Biochemist: Start with a tryptophan: big, flat and exposed on a loop of our target, a bacterial C2H2-type domain-containing protein. An antibody Fv is docked over it.
Target sequence: MYKCPVCGYKGLEAPPYESGSPSFEICPSCGTEFGYDDAETDHATLRHVWIEAGAKWWSSSTCPPPGWNPYEQLREAKLPSN
Starting heavy-chain and light-chain sequences: VH: EVQLQQSGPELVKPGASVKMSCKASGYTVKKSIMHWVKQKPGQGLEWIGYILIKDDETKYNEKFKGKATLTSDKSSSTAYMELSSLTSEDSAVYYCARGRSLKYWGQGTLVTVSA VL: DIVMTQSPATLSVTPGDRVSLSCRASQSVGLLFHWYRQKSHESPRLLIKYASLLSSGIPSRFSGSGSGSDFTLSINSVEPEDVGVYYCQNYKDYRVTFGSGTKLEIK

Predicted structure:
């Protein structure tokens, strides 16, 4: 399992990038499509937008982990919460 | 570099159905959010819904539930929209658009419903 | 349901003018807010994403500001190619709603 560089979600099935090539996977937590959304907008900006929107779980087909808390997720990933 | 090619114009009768396509081209497209947007002549933009091409996940504007059906073909990176029980209110240009910020748009498919 | 109210409905200007277009959301949308321009007989084009970030290929005379529920698109010096209809759009709760549009005309 791999970590999302935007929101810190640790359950990605593929690395966001491999040898400079994007996965085009969508993080179920923040909804970022790697290689598309982050092609012209950096991860810190995408994180800020997600947090400002209430840091809501994006996916309707993948359930959040039990006890999921977006601010704990950010903290454990050593990512800013602002 | 990313291009969305939509199927050609449709002239159809009331009560019929129509199915249109939106094919993504360019570099590798494994998963994509594809939005559909309606625009009646001389009017604004109205969101219909989206589909994740590879995952079958859909979200619809409640106004279009029962009217529009979104599907995809994962092998060809093509999204489809079917409109059912057509009336004159369905006469419009229908766009597909890709991404969370809707940066890439198809050229539109004109649907004309005429007796 | 979020209502996006754009004003003015029509704006007639002279090339070189500085203009501002307003969009108000009926509830806060944070930064999940974008601006588009649609020229006659063309598809919409993304101008500004996330309220203030210029989309690639868009001239620097365009800028966006605001957050929450009040947003402004500014054109520093209008050019003839800027004629068209401008739409605001929110993506709150991953649903899309467009404003009614502001038509920009050149005198």
That tryptophan is Trp58. Light-chain Tyr94 and heavy-chain Ile33 and Leu52 all pack against it.

Structural biologist: Numbering runs sequentially along each chain. Bear in mind that the structures and binding effects we discuss are all computed predictions; none has been measured.

Biochemist: How would heavy-chain lysine 31 to arginine, with light-chain leucine 32 to lysine, tyrosine 50 to leucine and serine 56 to asparagine, change the interaction with the target? Lys31 pairs with the target's Glu25, Leu32 packs on Val49 and Ala53, Tyr50 covers Leu46 and Val49, and Ser56 hydrogen-bonds to Glu40.

Structural biologist: It would weaken it, by a wide margin in the predictions, so the starting design remains the incumbent. The model gives no reliable placement for the new side chains. Putting a charged lysine beside nonpolar Val49 and Ala53 may be part of it, but the four replacements can't be separated.

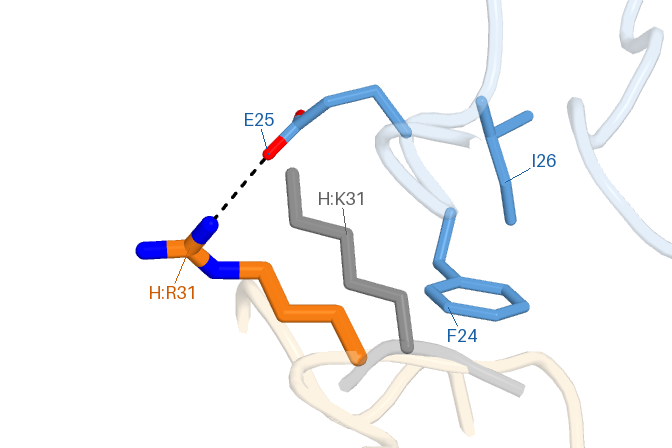
Heavy-chain lysine 31 to arginine, near target Phe24, Glu25 and Ile26, with the old side chain gray, the new one orange and the target's residues blue. These views use one predicted model apiece and draw its polar contacts as dashes; some don't hold up in repeat predictions, and the text doesn't count them.

Biochemist: Is light-chain tyrosine 94 to histidine, in CDR-L3, expected to increase the affinity of the binder for the target? The tyrosine packs on Trp58.

Structural biologist: Yes, an increase is expected, and this design becomes the incumbent. His94 still packs on Trp58 and its side chain adds a hydrogen bond to that residue's backbone. A smaller ring that is both aromatic and polar probably suits this spot, even though heavy-chain Glu57 loses a hydrogen bond to the backbone of Ser60.

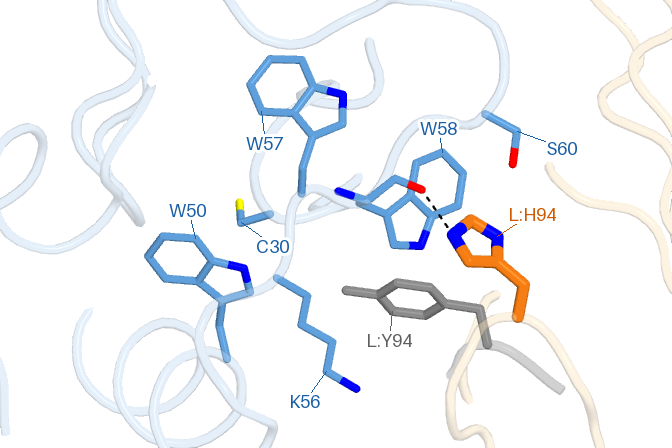
Light-chain tyrosine 94 to histidine, with target Cys30, Trp50, Lys56, Trp57, Trp58 and Ser60 drawn.

Biochemist: Could you give me your verdict on light-chain tyrosine 91 to lysine: a help, a hindrance, or neither for binding the target? Tyr91 is in CDR-L3 but has no steady target contact.

Structural biologist: A hindrance, and a large one by prediction; the incumbent stands. Lys91 makes no steady contact either, yet heavy-chain Arg100 loses its salt bridge with the target's Asp37 and its hydrogen bond to the backbone of Gly31. Perhaps a flexible charge can't stand in for an aromatic ring that supports the loops.

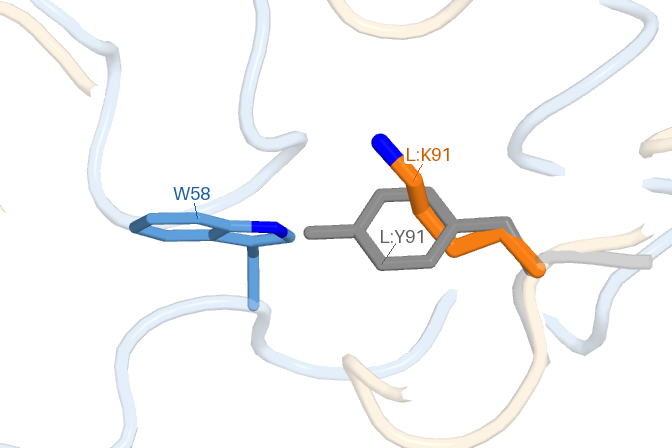
Light-chain tyrosine 91 to lysine, with target Trp58 drawn.

Biochemist: Before I put light-chain leucine 31 to isoleucine on the order sheet, tell me: does it hurt binding to the target? Leu31, in CDR-L1, packs on Val49 and Glu52.

Structural biologist: Yes, predicted binding suffers, so the incumbent keeps its leucine. Ile31 packs on the same two residues, so the contacts don't explain the drop. The two side chains differ only in where they branch, and that change of shape may fit less well.

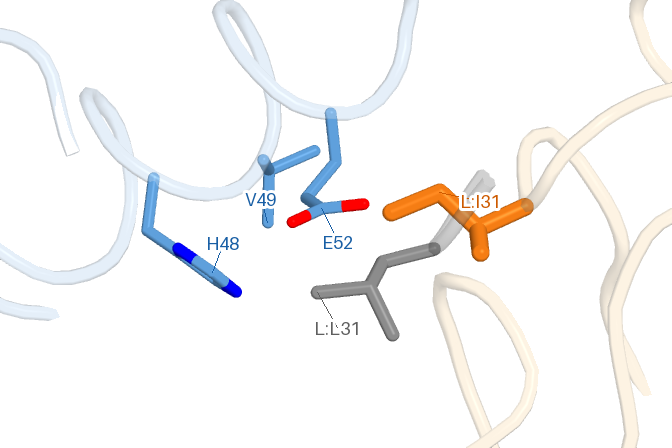
Light-chain leucine 31 to isoleucine, with target His48, Val49 and Glu52 drawn.

Biochemist: Heavy-chain isoleucine 33 to leucine plus serine 101 to threonine: keep or toss, binding-wise? Ile33 now packs on the target's Ile26, while Ser101 has no steady contact.

Structural biologist: Keep; binding is predicted to improve, and this is the new incumbent. Leu33 only grazes Trp58, but Thr101 hydrogen-bonds to the target's Tyr36. That new bond may contribute, though the pair was never split.

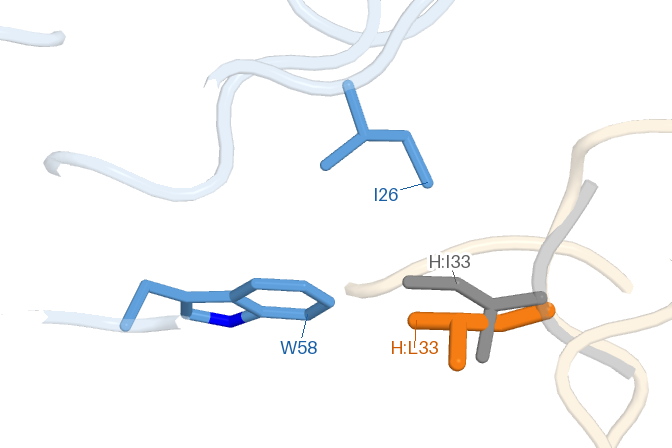
Heavy-chain isoleucine 33 to leucine, with target Ile26 and Trp58 drawn.

Biochemist: Is this set an upgrade over the running best for binding: heavy-chain arginine 100 to isoleucine, with light-chain leucine 53 to methionine, serine 56 to tyrosine and aspartate 93 to glutamate? Arg100 hydrogen-bonds to the backbone of Cys30 and Gly31 and pairs with Asp37. Leu53 lightly brushes Thr41 and Thr45, Ser56 hydrogen-bonds to Glu40, and Asp93 pairs with Lys56.

Structural biologist: No, it's a steep downgrade in the predictions, and the incumbent stays. Glu93 keeps its salt bridge, and Met53 and Tyr56 pack more fully on the target. Ile100 retains only packing on Gly31; a nonpolar side chain can't replace arginine's charge and hydrogen bonds, which is the likeliest reason, though not an isolated one.

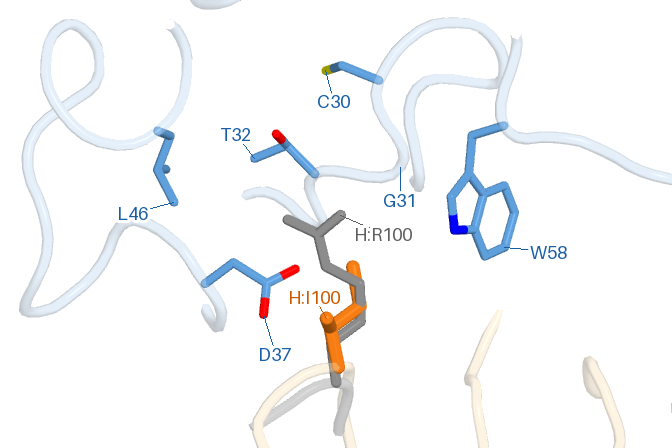
Heavy-chain arginine 100 to isoleucine, with target Cys30, Gly31, Thr32, Asp37, Leu46 and Trp58 drawn.

Biochemist: How would heavy-chain lysine 31 to tryptophan, together with glycine 99 to phenylalanine, change the interaction with the target? Lys31 has its salt bridge with Glu25; Gly99 just brushes Tyr36.

Structural biologist: It would weaken it severely, according to the model, so the incumbent is unchanged. Trp31 packs on Glu13, Phe24 and Glu25, and Phe99 on Glu33 and Tyr36. But the salt bridge goes, as do hydrogen bonds to Tyr36 from Arg98, Thr101 and Lys103. Two bulky rings probably cost more polar contact than they repay; which is worse is unknown.

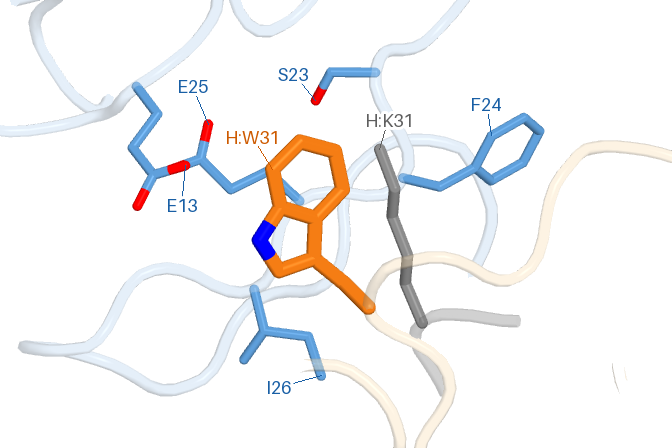
Heavy-chain lysine 31 to tryptophan, with target Glu13, Ser23, Phe24, Glu25 and Ile26 drawn.

Biochemist: Are heavy-chain tyrosine 27 to aspartate and arginine 98 to isoleucine, with light-chain leucine 31 to proline and tyrosine 50 to lysine, expected to increase the affinity of the binder for the target? Tyr27 packs on Phe24, Arg98 pairs with Glu33, Leu31 packs on Val49 and Glu52, and Tyr50 covers Leu46 and Val49.

Structural biologist: No; a large decrease is expected, and the incumbent holds. The model can't place the new side chains with confidence. Losing arginine's positive charge opposite Glu33 is one plausible cause among four.

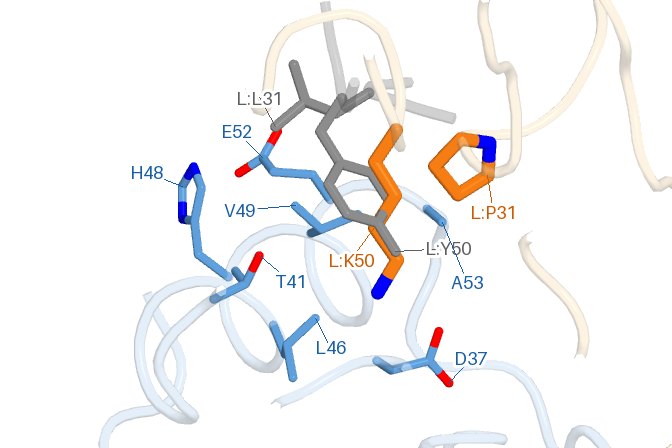
Light-chain tyrosine 50 to lysine and leucine 31 to proline, with target Asp37, Thr41, Leu46, His48, Val49, Glu52 and Ala53 drawn.

Biochemist: Could I have your verdict on four heavy-chain replacements: threonine 28 to aspartate, valine 29 to phenylalanine, glutamate 57 to tyrosine and lysine 103 to glycine? Thr28 skims Phe24, Val29 has no steady contact, Glu57 hydrogen-bonds to Ser60 and Ser61, and Lys103 pairs with Glu40 and packs on Tyr36.

Structural biologist: A help, by prediction, and the design becomes the incumbent. Tyr57 packs on Ser60 and Ser61, Asp28 packs on Phe24, and Gly103 keeps only a backbone hydrogen bond to Tyr36. Nearby, Lys31 trades its Glu25 salt bridge for a hydrogen bond to the backbone of Ser23, and Ser32 gains one to Glu33. The rearranged contacts may outweigh the lost charge pairs, but no single replacement earns the credit.

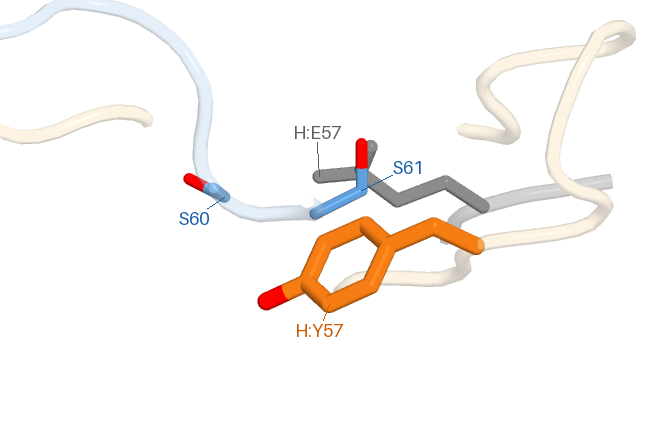
Heavy-chain glutamate 57 to tyrosine, with target Ser60 and Ser61 drawn.

Biochemist: Before I put heavy-chain glycine 99 to asparagine and light-chain serine 56 to arginine on the order sheet, tell me: do they hurt binding to the target? Gly99 brushes Glu33 and Tyr36; Ser56 packs on Glu40 and hydrogen-bonds to it through its backbone.

Structural biologist: Yes, binding is predicted to suffer, so the incumbent stays. Arg56 repeats the serine's contacts, without a salt bridge to Glu40. Asn99 packs on Tyr36, while Arg100 stops packing on Asp37. Added bulk at 99 may disturb its neighbor, but the pair isn't separated.

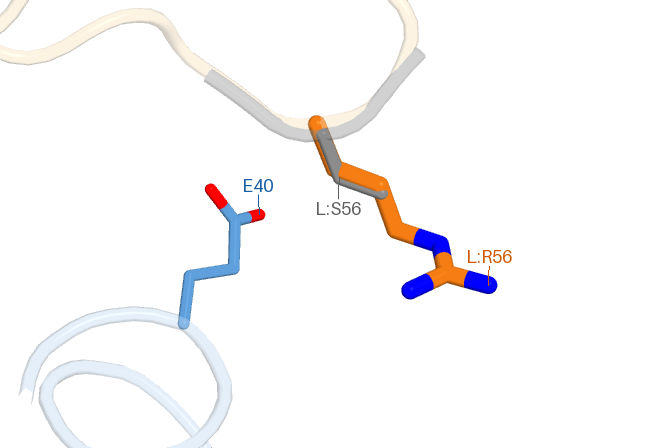
Light-chain serine 56 to arginine, with target Glu40 drawn.

Biochemist: Heavy-chain leucine 102 to phenylalanine: keep or toss, binding-wise? Leu102 only skims Tyr36.

Structural biologist: Either. Predicted binding is unaffected, and the incumbent carries on. Phe102 skims Tyr36 just as lightly, so its extra size probably finds little to grip. Light-chain His94 does lose a hydrogen bond to Ser60, with no visible penalty.

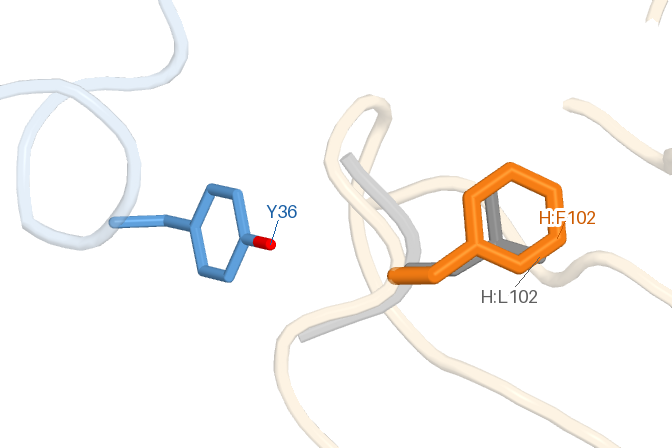
Heavy-chain leucine 102 to phenylalanine, with target Tyr36 drawn.

Biochemist: Is this an upgrade over the running best for binding: heavy-chain serine 32 to phenylalanine, tyrosine 57 to valine and arginine 98 to lysine, plus light-chain leucine 53 to lysine? Ser32 hydrogen-bonds to Glu33, Tyr57 packs on Ser60 and Ser61, Arg98 pairs with Glu33, and Leu53 grazes Thr41 and Thr45.

Structural biologist: No, it's a major downgrade by prediction; the incumbent stays. No trustworthy placement emerges for the new residues. Phenylalanine can't hydrogen-bond to Glu33 through its side chain, which may matter, but the four changes remain entangled.

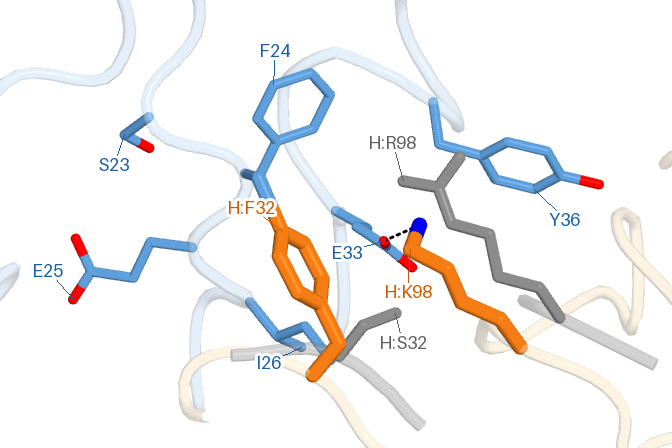
Heavy-chain serine 32 to phenylalanine and arginine 98 to lysine, with target Ser23, Phe24, Glu25, Ile26, Glu33 and Tyr36 drawn.

Biochemist: How would light-chain leucine 32 to isoleucine, on its own, change the interaction with the target? Leu32 packs on Ala53.

Structural biologist: It likely wouldn't change it, so the incumbent is kept. Ile32 packs on Ala53 and also Val49. Both side chains are nonpolar and equal in size, which probably explains the tie.

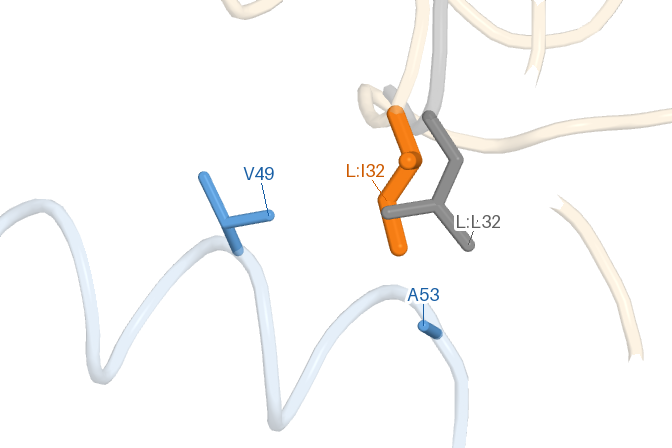
Light-chain leucine 32 to isoleucine, with target Val49 and Ala53 drawn.

Biochemist: Take that isoleucine 32 again, now with heavy-chain leucine 52 to tyrosine and light-chain leucine 53 to valine and tyrosine 91 to phenylalanine. Is an affinity increase expected? Leu52 and Leu53 touch the target only lightly, as does Tyr91 at Trp58.

Structural biologist: No; no change is expected, and the incumbent remains. Tyr52 packs on Ile26, while light-chain Lys49 loses its hydrogen bond to Thr41. Phe91 has no steady contact but preserves the aromatic ring, which may be why it is tolerated here.

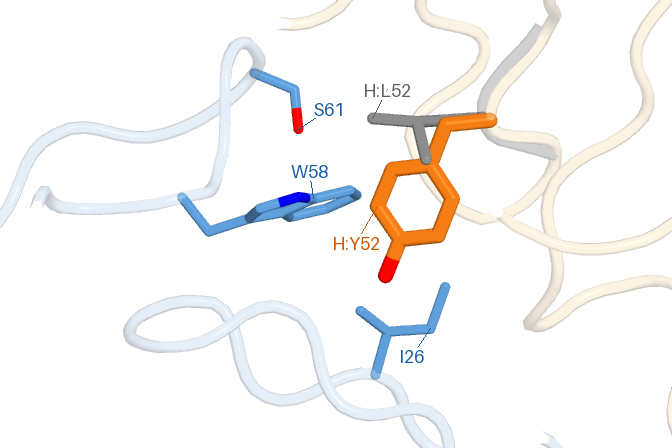
Heavy-chain leucine 52 to tyrosine, with target Ile26, Trp58 and Ser61 drawn.

Biochemist: Your verdict on heavy-chain lysine 54 to tyrosine with leucine 102 to arginine: a help, a hindrance, or neither? Lys54 has a salt bridge with Glu13, and Leu102 skims Tyr36.

Structural biologist: Neither, really, by prediction; the incumbent stands. Tyr54 gives up the salt bridge and just grazes Ile26, Trp58 and Ser61. Arg102 gains a backbone hydrogen bond to Tyr36, which may offset that loss.

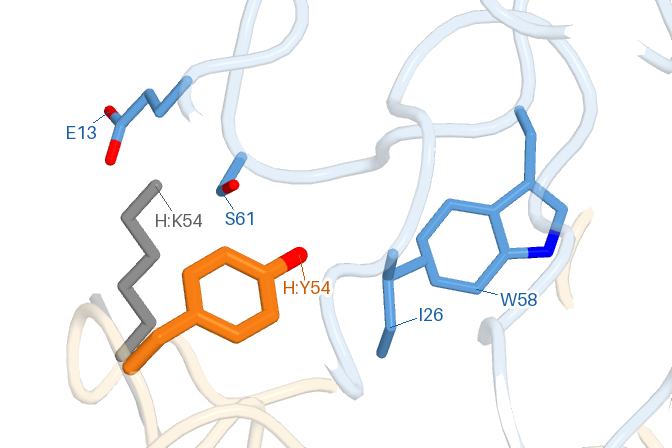
Heavy-chain lysine 54 to tyrosine, with target Glu13, Ile26, Trp58 and Ser61 drawn.

Biochemist: Before heavy-chain glycine 103 to threonine goes on the order sheet: does it hurt binding to the target? Gly103 offers Tyr36 a backbone hydrogen bond.

Structural biologist: Yes, predicted binding suffers, and the incumbent keeps its glycine. Thr103 retains that bond, adds a side-chain one and packs on Tyr36, so the contacts don't account for the loss. Glycine's freer backbone may be what the loop needs.

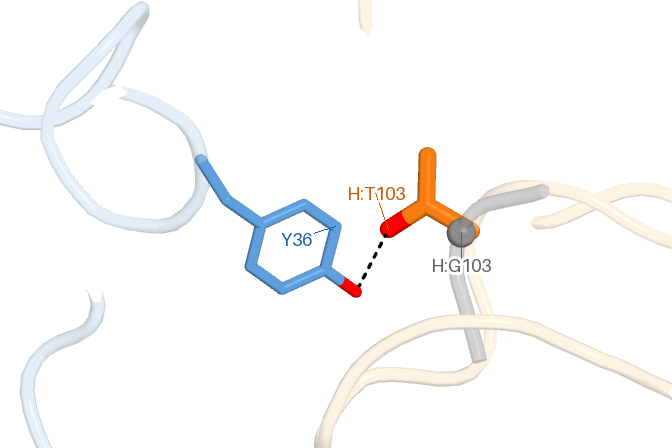
Heavy-chain glycine 103 to threonine, with target Tyr36 drawn.

Biochemist: Heavy-chain tyrosine 104 to phenylalanine: keep or toss? Tyr104 packs on the target's Tyr36.

Structural biologist: Either. Binding is predicted to be unaffected, so the incumbent stays as it is. Phe104 packs on Tyr36 too, suggesting that the ring matters here and the hydroxyl doesn't.

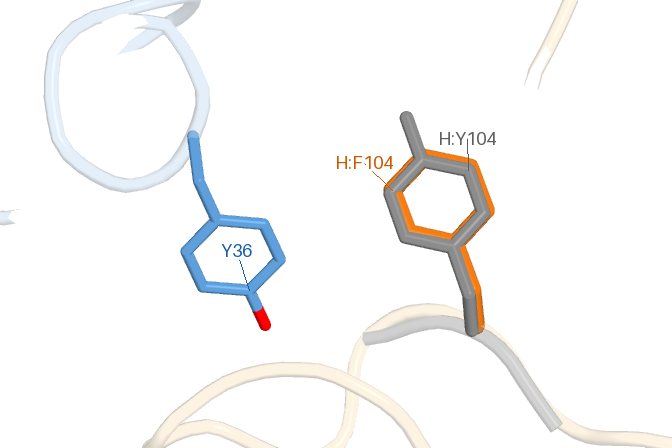
Heavy-chain tyrosine 104 to phenylalanine, with target Tyr36 drawn.

Biochemist: So which design finishes on top?

Structural biologist: The one completed by the four heavy-chain replacements at 28, 29, 57 and 103, which also carries Leu33, Thr101 and light-chain His94. It is predicted to bind far better than the starting design.
Final heavy-chain and light-chain sequences: VH: EVQLQQSGPELVKPGASVKMSCKASGYDFKKSLMHWVKQKPGQGLEWIGYILIKDDYTKYNEKFKGKATLTSDKSSSTAYMELSSLTSEDSAVYYCARGRTLGYWGQGTLVTVSA VL: DIVMTQSPATLSVTPGDRVSLSCRASQSVGLLFHWYRQKSHESPRLLIKYASLLSSGIPSRFSGSGSGSDFTLSINSVEPEDVGVYYCQNYKDHRVTFGSGTKLEIK

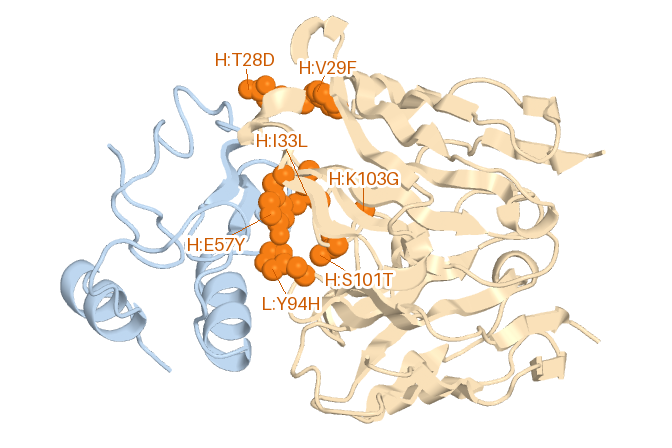
The whole final complex, with the target pale blue, the binder pale orange and the side chains that differ from the start shown as orange spheres.

Biochemist: What does this target want from a binder?

Structural biologist: The predictions favor an aromatic, polar side chain at light-chain 94, where histidine meets Trp58, and leucine at light-chain 31. Light-chain 91 should avoid lysine; an aromatic ring looks safe. Heavy-chain 103 favors glycine over threonine, and 104 needs only an aromatic ring against Tyr36.

The target's acidic residues appear to want positive charge: heavy-chain Arg98 faces Glu33, and Arg100 faces Asp37. Every design that replaced either fared far worse, but always alongside other changes. The same doubt covers heavy-chain Lys31, light-chain Tyr50 over Leu46 and Val49, and the advice to leave heavy-chain Gly99 small. Tyr57 against Ser60 and Ser61 also arrived in a group.

There is freedom elsewhere. Light-chain 32 accepts leucine or isoleucine, heavy-chain 102 accepts leucine or phenylalanine, and the Lys54 salt bridge with Glu13 looks expendable, at least when Arg102 is present. Above all, don't just count contacts: threonine 103 gains some and is still predicted to bind worse.